A single tryptophan, the only one in its chain, stands out on the target, a peptidoglycan-binding-like protein from Escherichia coli O157:H7.

Target sequence: SSACFNEAGTMFRIEPNLIKAIALVESNLKKDSIGKNRDKKNNIKSFDYGLMQINQMHIPMLKKRGIIKDERDLLDNPCLNIKIGTEILYKHFSRCGMTWQCLGTYNAGFAMDNQKKRLQYAKKIYIVYTRLNELDNRKALAK

The starting design is a helical minibinder of 82 residues: MSKYDELVDRLAEAYQVTDPDAKEEVRELFKSYGVTDEILEEALAIPPGEISIVDIIEAALKRSGSLERVLAAFASHSFPAR

Predicted starting complex, target first:
């Protein structure tokens, strides 16, 4: 579990506590979480899977790349879920830069009218992220 | 087991945080932010779909007077690069 965040962070050069903060906000760290995205008529448009809430739109390419057999792999393999979510985040940063504003695209996408939602999401991540770092620092000093 | 730990266990169950490592992370975060028995009891009275674990943490920051300072630092803070 914690090792999976460290592993993904090393692979994509993203701080493990940032990734863990995203997982906390996205799924409350529940590995088998399934989120529902609804359209304006309240019909289910897509699902989000697992710790990092990987959107259903990614599944065809993940299957084509041989990374998953189907969406159950995203629930049953928490390390795989974290790695895939971190890769998605990495691609977002590659597109709009290593910024808190760009982090918000993980949740709210790139649409021009979603800037406020992106900022609100980034704020939640920041709050958790800074405390995870403080907690790590306190543990290091106590030892 | 302390009353605090019992409240955290009840909250984790309500929020379907069943992984022991995940529950311990939540407990450590709550203690770090000064989430009190009172805040946990208030959160337990609210249906899980209406608030998040992060909302509970924000409530603790508001009560300690720290939330505005944290958000001000966010607005001016450079993104950490590794």
């Amino acid at each position: 579990s914690s090792a999976c965040f460290n592993e993904a962070g090393t692979m994509f050069r993203i701080e493990p506590n940032l990734i863990k903060a995203i997982a906390l906000v996205e799924s409350n760290l529940k590995k088998d979480s399934i989120g529902k995205n609804r359209d304006k008529k309240n019909n289910i448009k897509s699902f989000d899977y697992g710790l990092m809430q990987i959107n259903q739109m990614h599944i065809p390419m993940l299957k084509k790349r041989g990374i998953i057999k189907d969406e159950r792999d995203l629930l049953d393999n928490p390390c795989l879920n974290i790695k895939i979510g971190t890769e998605i985040l990495y691609k977002h940063f590659s597109r709009c830069g290593m910024t808190w504003q760009c982090l918000g695209t993980y949740n709210a996408g790139f649409a021009m009218d979603n800037q406020k939602k992106r900022l609100q999401y980034a704020k939640k991540i920041y709050i958790v992220y800074t405390r995870l770092n403080e907690l790590d620092n306190r543990k290091a000093l106590a030892k | 087991m302390s009353k605090y730990d019992e409240l955290v266990d009840r909250l984790a169950e309500a929020y379907q945080v069943t992984d022991p490592d995940a529950k311990e992370e939540v407990r450590e975060l709550f203690k770090s932010y000064g989430v009190t028995d009172e805040i946990l009891e208030e959160a337990l009275a609210i249906p899980p779909g209406e608030i998040s674990i992060v909302d509970i943490i924000e409530a603790a920051l508001k009560r300690s007077g720290s939330l505005e300072r944290v958000l001000a630092a966010f607005a001016s803070h450079s993104f950490p690069a590794r």

Every structure and every effect on binding here is computed, not measured. Each variant applies its edits to the incumbent, the best binder so far.

## Variant 1: A22L+P80L

When A22L+P80L is applied, predicted binding stays about the same. The leucines add hydrophobic surface to the binder's helix 2 and C-terminal tail, but neither this variant nor the start can be placed reliably on the target. The start remains the incumbent.

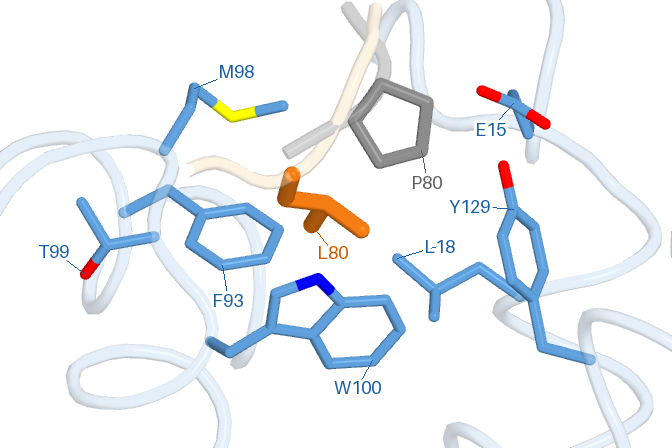
P80L, with the old side chain gray, the new one orange and target residues, including F93, M98 and W100, blue. Each close-up shows one of several predicted models, with close polar atoms joined by dashes; the text goes by what most predictions agree on, which may be fewer bonds.

## Variant 2: V54F+F74I+R82H

The computed verdict on V54F+F74I+R82H is binding as poor as before. The binder gains an aromatic ring in helix 4, loses one in helix 5 and gives up its terminal arginine. Its placement stays uncertain, and the edits are dropped.

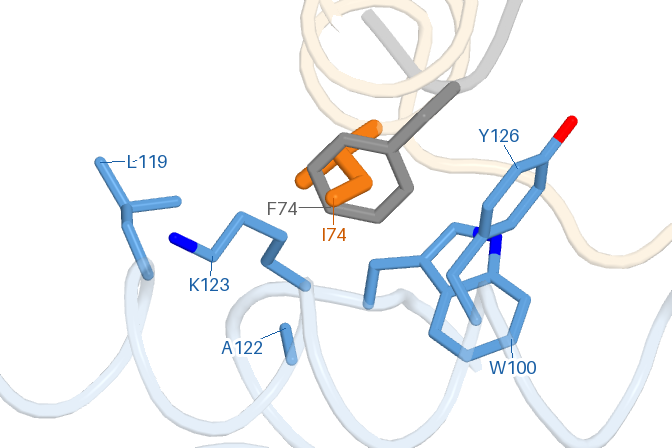
F74I, shown with target W100, L119, A122, K123 and Y126.

## Variant 3: Y15H+Y33R

With Y15H+Y33R in place, the binder is expected to fare just as poorly. Tyrosines in its first two helices become more polar residues, without producing a trustworthy interface to interpret. The start stays.

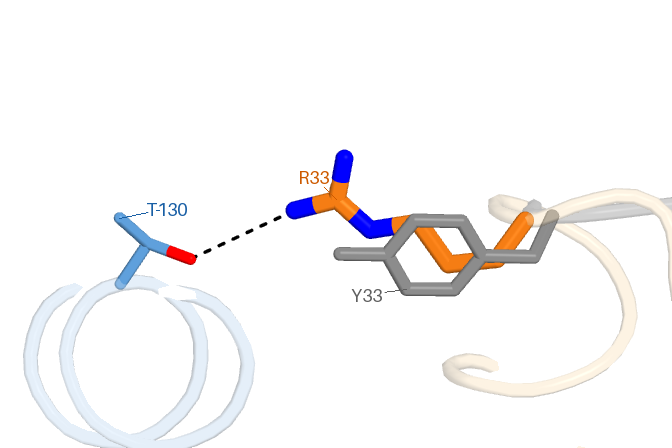
Y33R near target T130, with the old binder laid onto the new pose.

## Variant 4: L61D+A73T

For the L61D+A73T variant, predicted affinity holds at the same poor level. An acid replaces a leucine in binder helix 4, and a branched, polar side chain enters helix 5. No dependable binding mode emerges, and neither edit is kept.

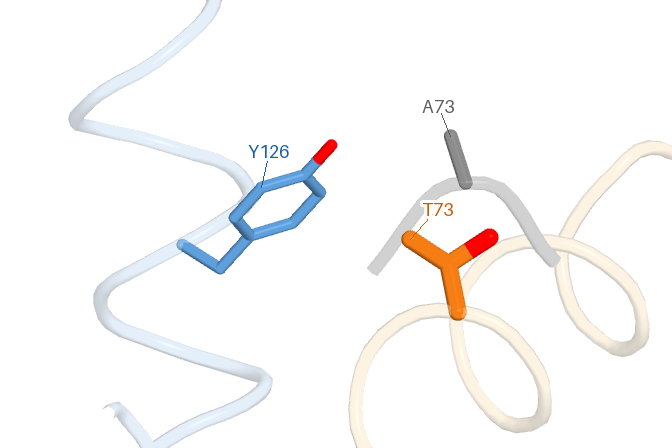
A73T beside target Y126.

## Variant 5: D21E+E25D+P80L

When D21E+E25D+P80L is applied, binding is predicted to strengthen. There is now an interface to read. In binder helix 2, the lengthened E21 rests against target S1 and S2 and hydrogen-bonds to S2, including its backbone. The shortened D25 forms a salt bridge with target K20, while the tail's L80 only grazes target E15.

Both acid swaps preserve charge, so reach may matter here. P80L did not help alongside A22L, but that does not exclude a contribution now. All three edits enter the new incumbent.

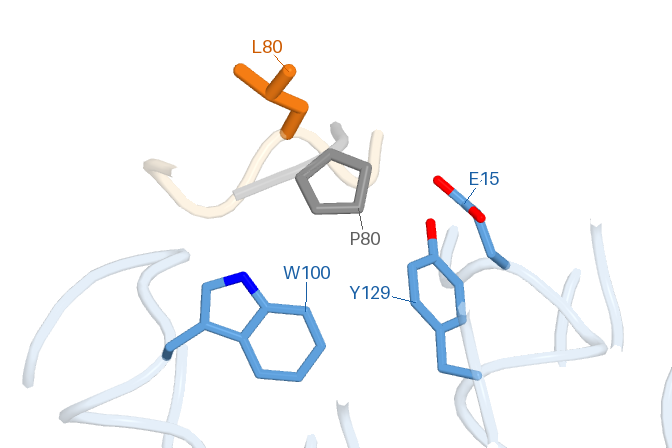
P80L with target E15, W100 and Y129.

## Variant 6: S32D+I53S+H77V

The verdict on S32D+I53S+H77V is greatly reduced predicted binding. In the incumbent, S32 of helix 2 hydrogen-bonds to target R131, I53 of helix 4 lies against target N28, and the tail's H77 skims target W100 and Y126. The variant has no reliable placement and is discarded.

Losing isoleucine's bulk may hurt, though the edits cannot be separated. Notice that offering an acid to a nearby arginine does not guarantee a gain.

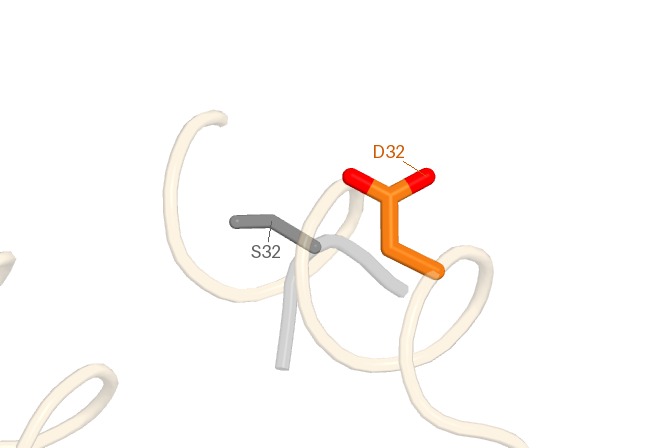
S32D, with the old binder laid onto the new pose and no target residue close enough to draw.

## Variant 7: A22L+D25E+K31E

With A22L+D25E+K31E in place, the binder is expected to bind worse. All three sit in its helix 2, where A22 touches target L29, D25 pairs with target K20, and K31 has no consistent partner.

After editing, the complex is too uncertain for contacts to explain the decline. Added bulk, longer reach and charge reversal are all confounded. The incumbent stands.

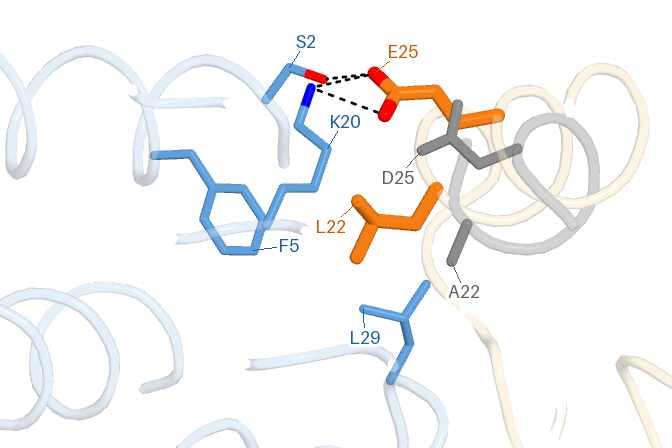
D25E and A22L with target S2, F5, K20 and L29.

## Variant 8: A22L+I46K+V54I

For the A22L+I46K+V54I variant, predicted affinity improves greatly. Binder L22 keeps alanine's contact with target L29 while offering more nonpolar surface. In helix 4, V54 met target L24, V25 and K124, whereas I54 retains just K124. Binder loop position 46 has no steady partner before or after.

Elsewhere, binder V17 now meets target L29, binder D19 hydrogen-bonds to the backbone of target S1, and binder H77 leans on target Y126. Binder E21 loses its packing against S1. A snugger hydrophobic fit is a reasonable inference, but A22L has already appeared twice without a gain, so credit belongs to the combination. This becomes the incumbent.

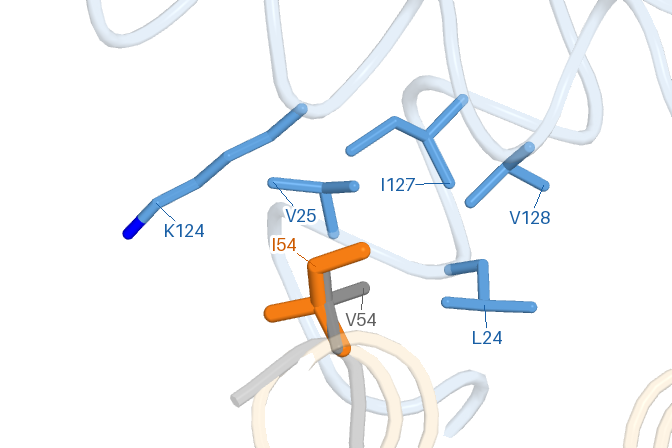
V54I among target L24, V25, K124, I127 and V128.

## Variant 9: D25E+S78N

When D25E+S78N is applied, modelled binding is essentially unchanged. Binder E25 preserves the salt bridge to target K20 and adds a hydrogen bond to target S2. In the tail, S78 only brushed target T99 and W100, while N78 makes a backbone-to-backbone hydrogen bond with W100 and also bonds to target Q101.

The extra bonds may merely repay the cost of taking polar groups out of water. Neither edit is carried forward.

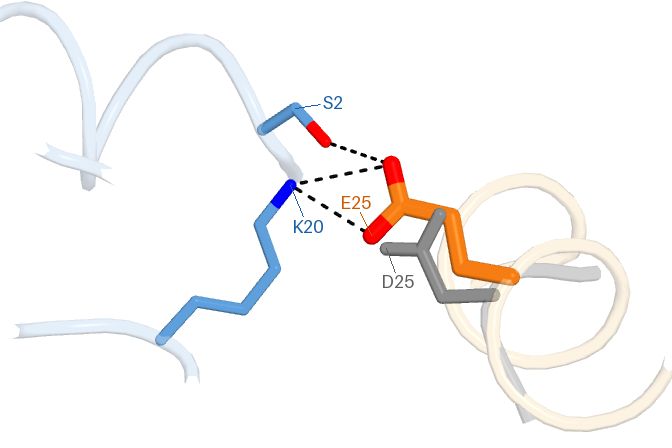
D25E with target S2 and K20.

## Variant 10: Q16G+D37E+R69E

The computed verdict on Q16G+D37E+R69E is roughly unchanged binding. Glycine removes the hydrogen bond and packing between binder loop residue Q16 and target K30. Positions 37 and 69, in binder helices 3 and 5, make no lasting contact either way.

Meanwhile, the tail's H77 gains a backbone hydrogen bond to target W100, and its A81 meets target M98. These gains may offset the loss, or the K30 contact may be worth little. The incumbent is retained.

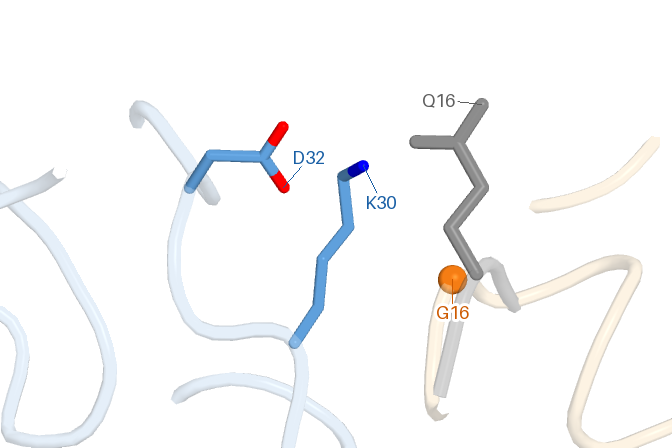
Q16G near target K30 and D32.

## Variant 11: Y15K+S78G

With Y15K+S78G in place, the binder is predicted to bind better. In its helix 1, Y15 made only glancing contact with target N28 and K30, whereas K15 settles against N28. In the tail, G78 lightly touches target T99 and W100, as serine did, and now Q101 too.

Flexible lysine may fit more easily than a rigid ring, and glycine may let the tail bend more comfortably. Neither effect is isolated, and both edits join the incumbent.

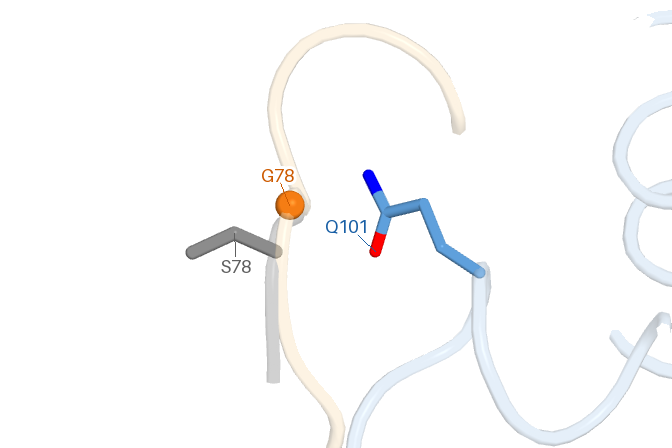
S78G beside target Q101.

## Variant 12: Q16G+E28L+Y33R

For the Q16G+E28L+Y33R variant, predicted affinity declines sharply. Besides Q16's bond to target K30, two interactions of binder helix 2 are at stake. E28 forms a salt bridge with target K139, and Y33 lies against target I127 and R131 while hydrogen-bonding to the I127 backbone. The variant loses any dependable placement and is set aside.

Q16G was tolerated in variant 10, so suspicion falls on the other edits. Leucine cannot form a salt bridge, and arginine brings positive charge toward an already positive patch.

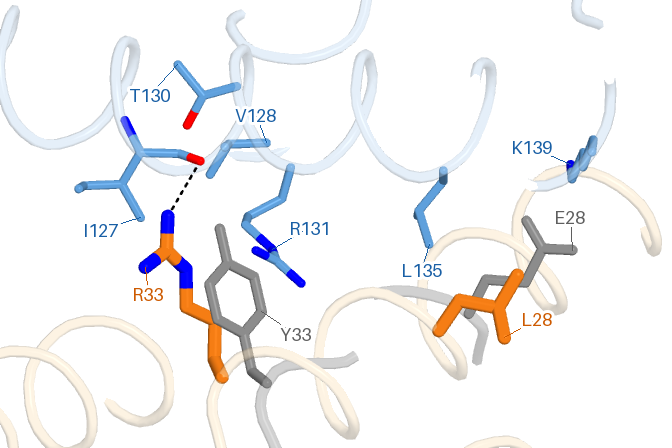
Y33R and E28L with target residues including I127, R131, L135 and K139.

## Variant 13: K15Y+G78N

When K15Y+G78N is applied, binding is expected to weaken. Binder Y15 contacts target N28 as lysine did, and binder N78, like glycine, only skims the region around target T99 and W100.

The clearer changes lie elsewhere. Binder Q16 loses its hydrogen bond to target K30, and binder D25 its packing against target K20, although the tail gains contacts with target L103 and E15. The result echoes variant 11, but the local contacts do not explain it. The incumbent keeps K15 and G78.

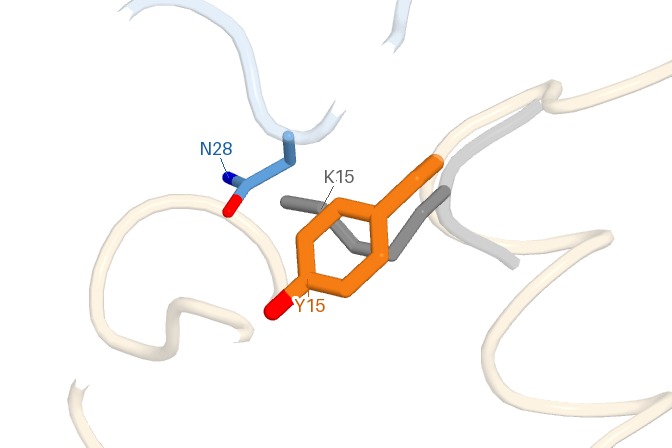
K15Y beside target N28.

## Variant 14: E21D+I54V+L80P

The verdict on E21D+I54V+L80P, which restores three starting residues, is much weaker predicted binding. The binder's shorter D21 loses the hydrogen bonds to target S2. Its V54 keeps isoleucine's partners, target V25 and K124, and adds L24.

The incumbent's L80 nestles among target F93, M98, T99 and W100, with a backbone-to-backbone hydrogen bond to M98. Proline, which is rigid and lacks a backbone NH, loses that bond and touches target W100 and Y129. The losses at binder positions 21 and 80 are plausible causes, though neither is tested alone. The reversions are dropped.

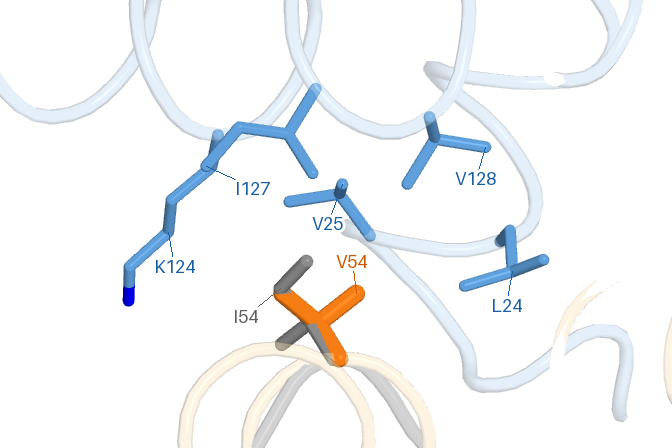
I54V among target L24, V25, K124, I127 and V128.

## Variant 15: I57M+E58D

With I57M+E58D in place, the binder is predicted to bind far worse. In its helix 4, I57 only brushes target I127 and V128, and E58 is similarly marginal at target K124 and I127. Yet the variant cannot be placed with confidence.

Such light contacts do not explain so large a fall. Methionine might disturb the binder's own packing, or aspartate might destabilize the helix. The incumbent stays.

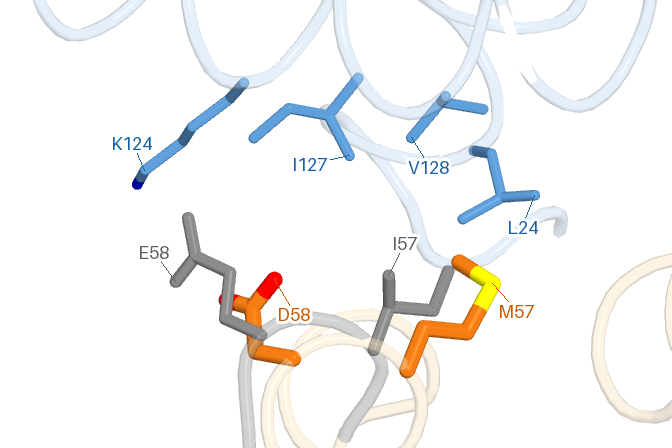
I57M and E58D with target L24, K124, I127 and V128.

## What the target favors

The best design is variant 11: MSKYDELVDRLAEAKQVTDPELKEDVRELFKSYGVTDEILEEALAKPPGEISIIDIIEAALKRSGSLERVLAAFASHGFLAR

It carries Y15K+D21E+A22L+E25D+I46K+V54I+S78G+P80L. Its interface is modelled with confidence, and its predicted binding is far better than the start's.

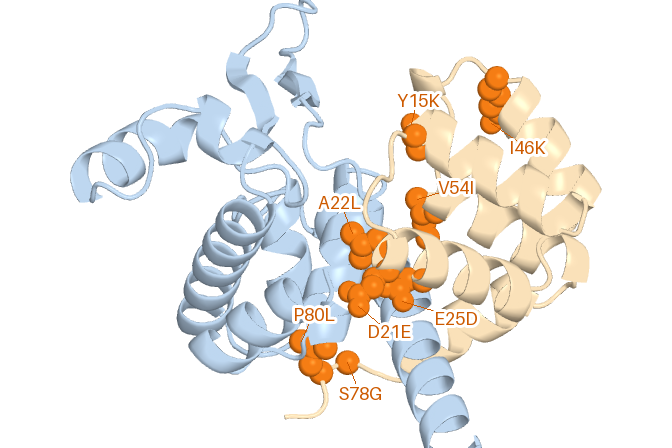
The final complex, with the target pale blue, the binder pale orange and side chains that differ from the start as orange spheres.

The predictions favor hydrophobic side chains around target W100. Binder L80 meets it alongside target F93 and M98, and binder F74 spans target W100, L119, A122, K123 and Y126. Aliphatic residues suit a second patch, with binder V17 and L22 on target L29, binder I53 on target L24 and N28, and binder I54 on target V25 and K124.

Along binder helix 2, the favored pattern is acidic and polar: E21 for target S2, an acid at 25 for target K20, E28 for target K139, and S32 and Y33 for target R131. Binder K15 and G78 are favored as a pair.

Because edits always came in groups, the cautions are inferences. The predictions argue against shortening binder E21, putting proline at 80, stripping bulk from 53, making the face at 28 and 33 more positive, or disturbing I57 and E58. They also give little reason to pursue extra hydrogen bonds for their own sake.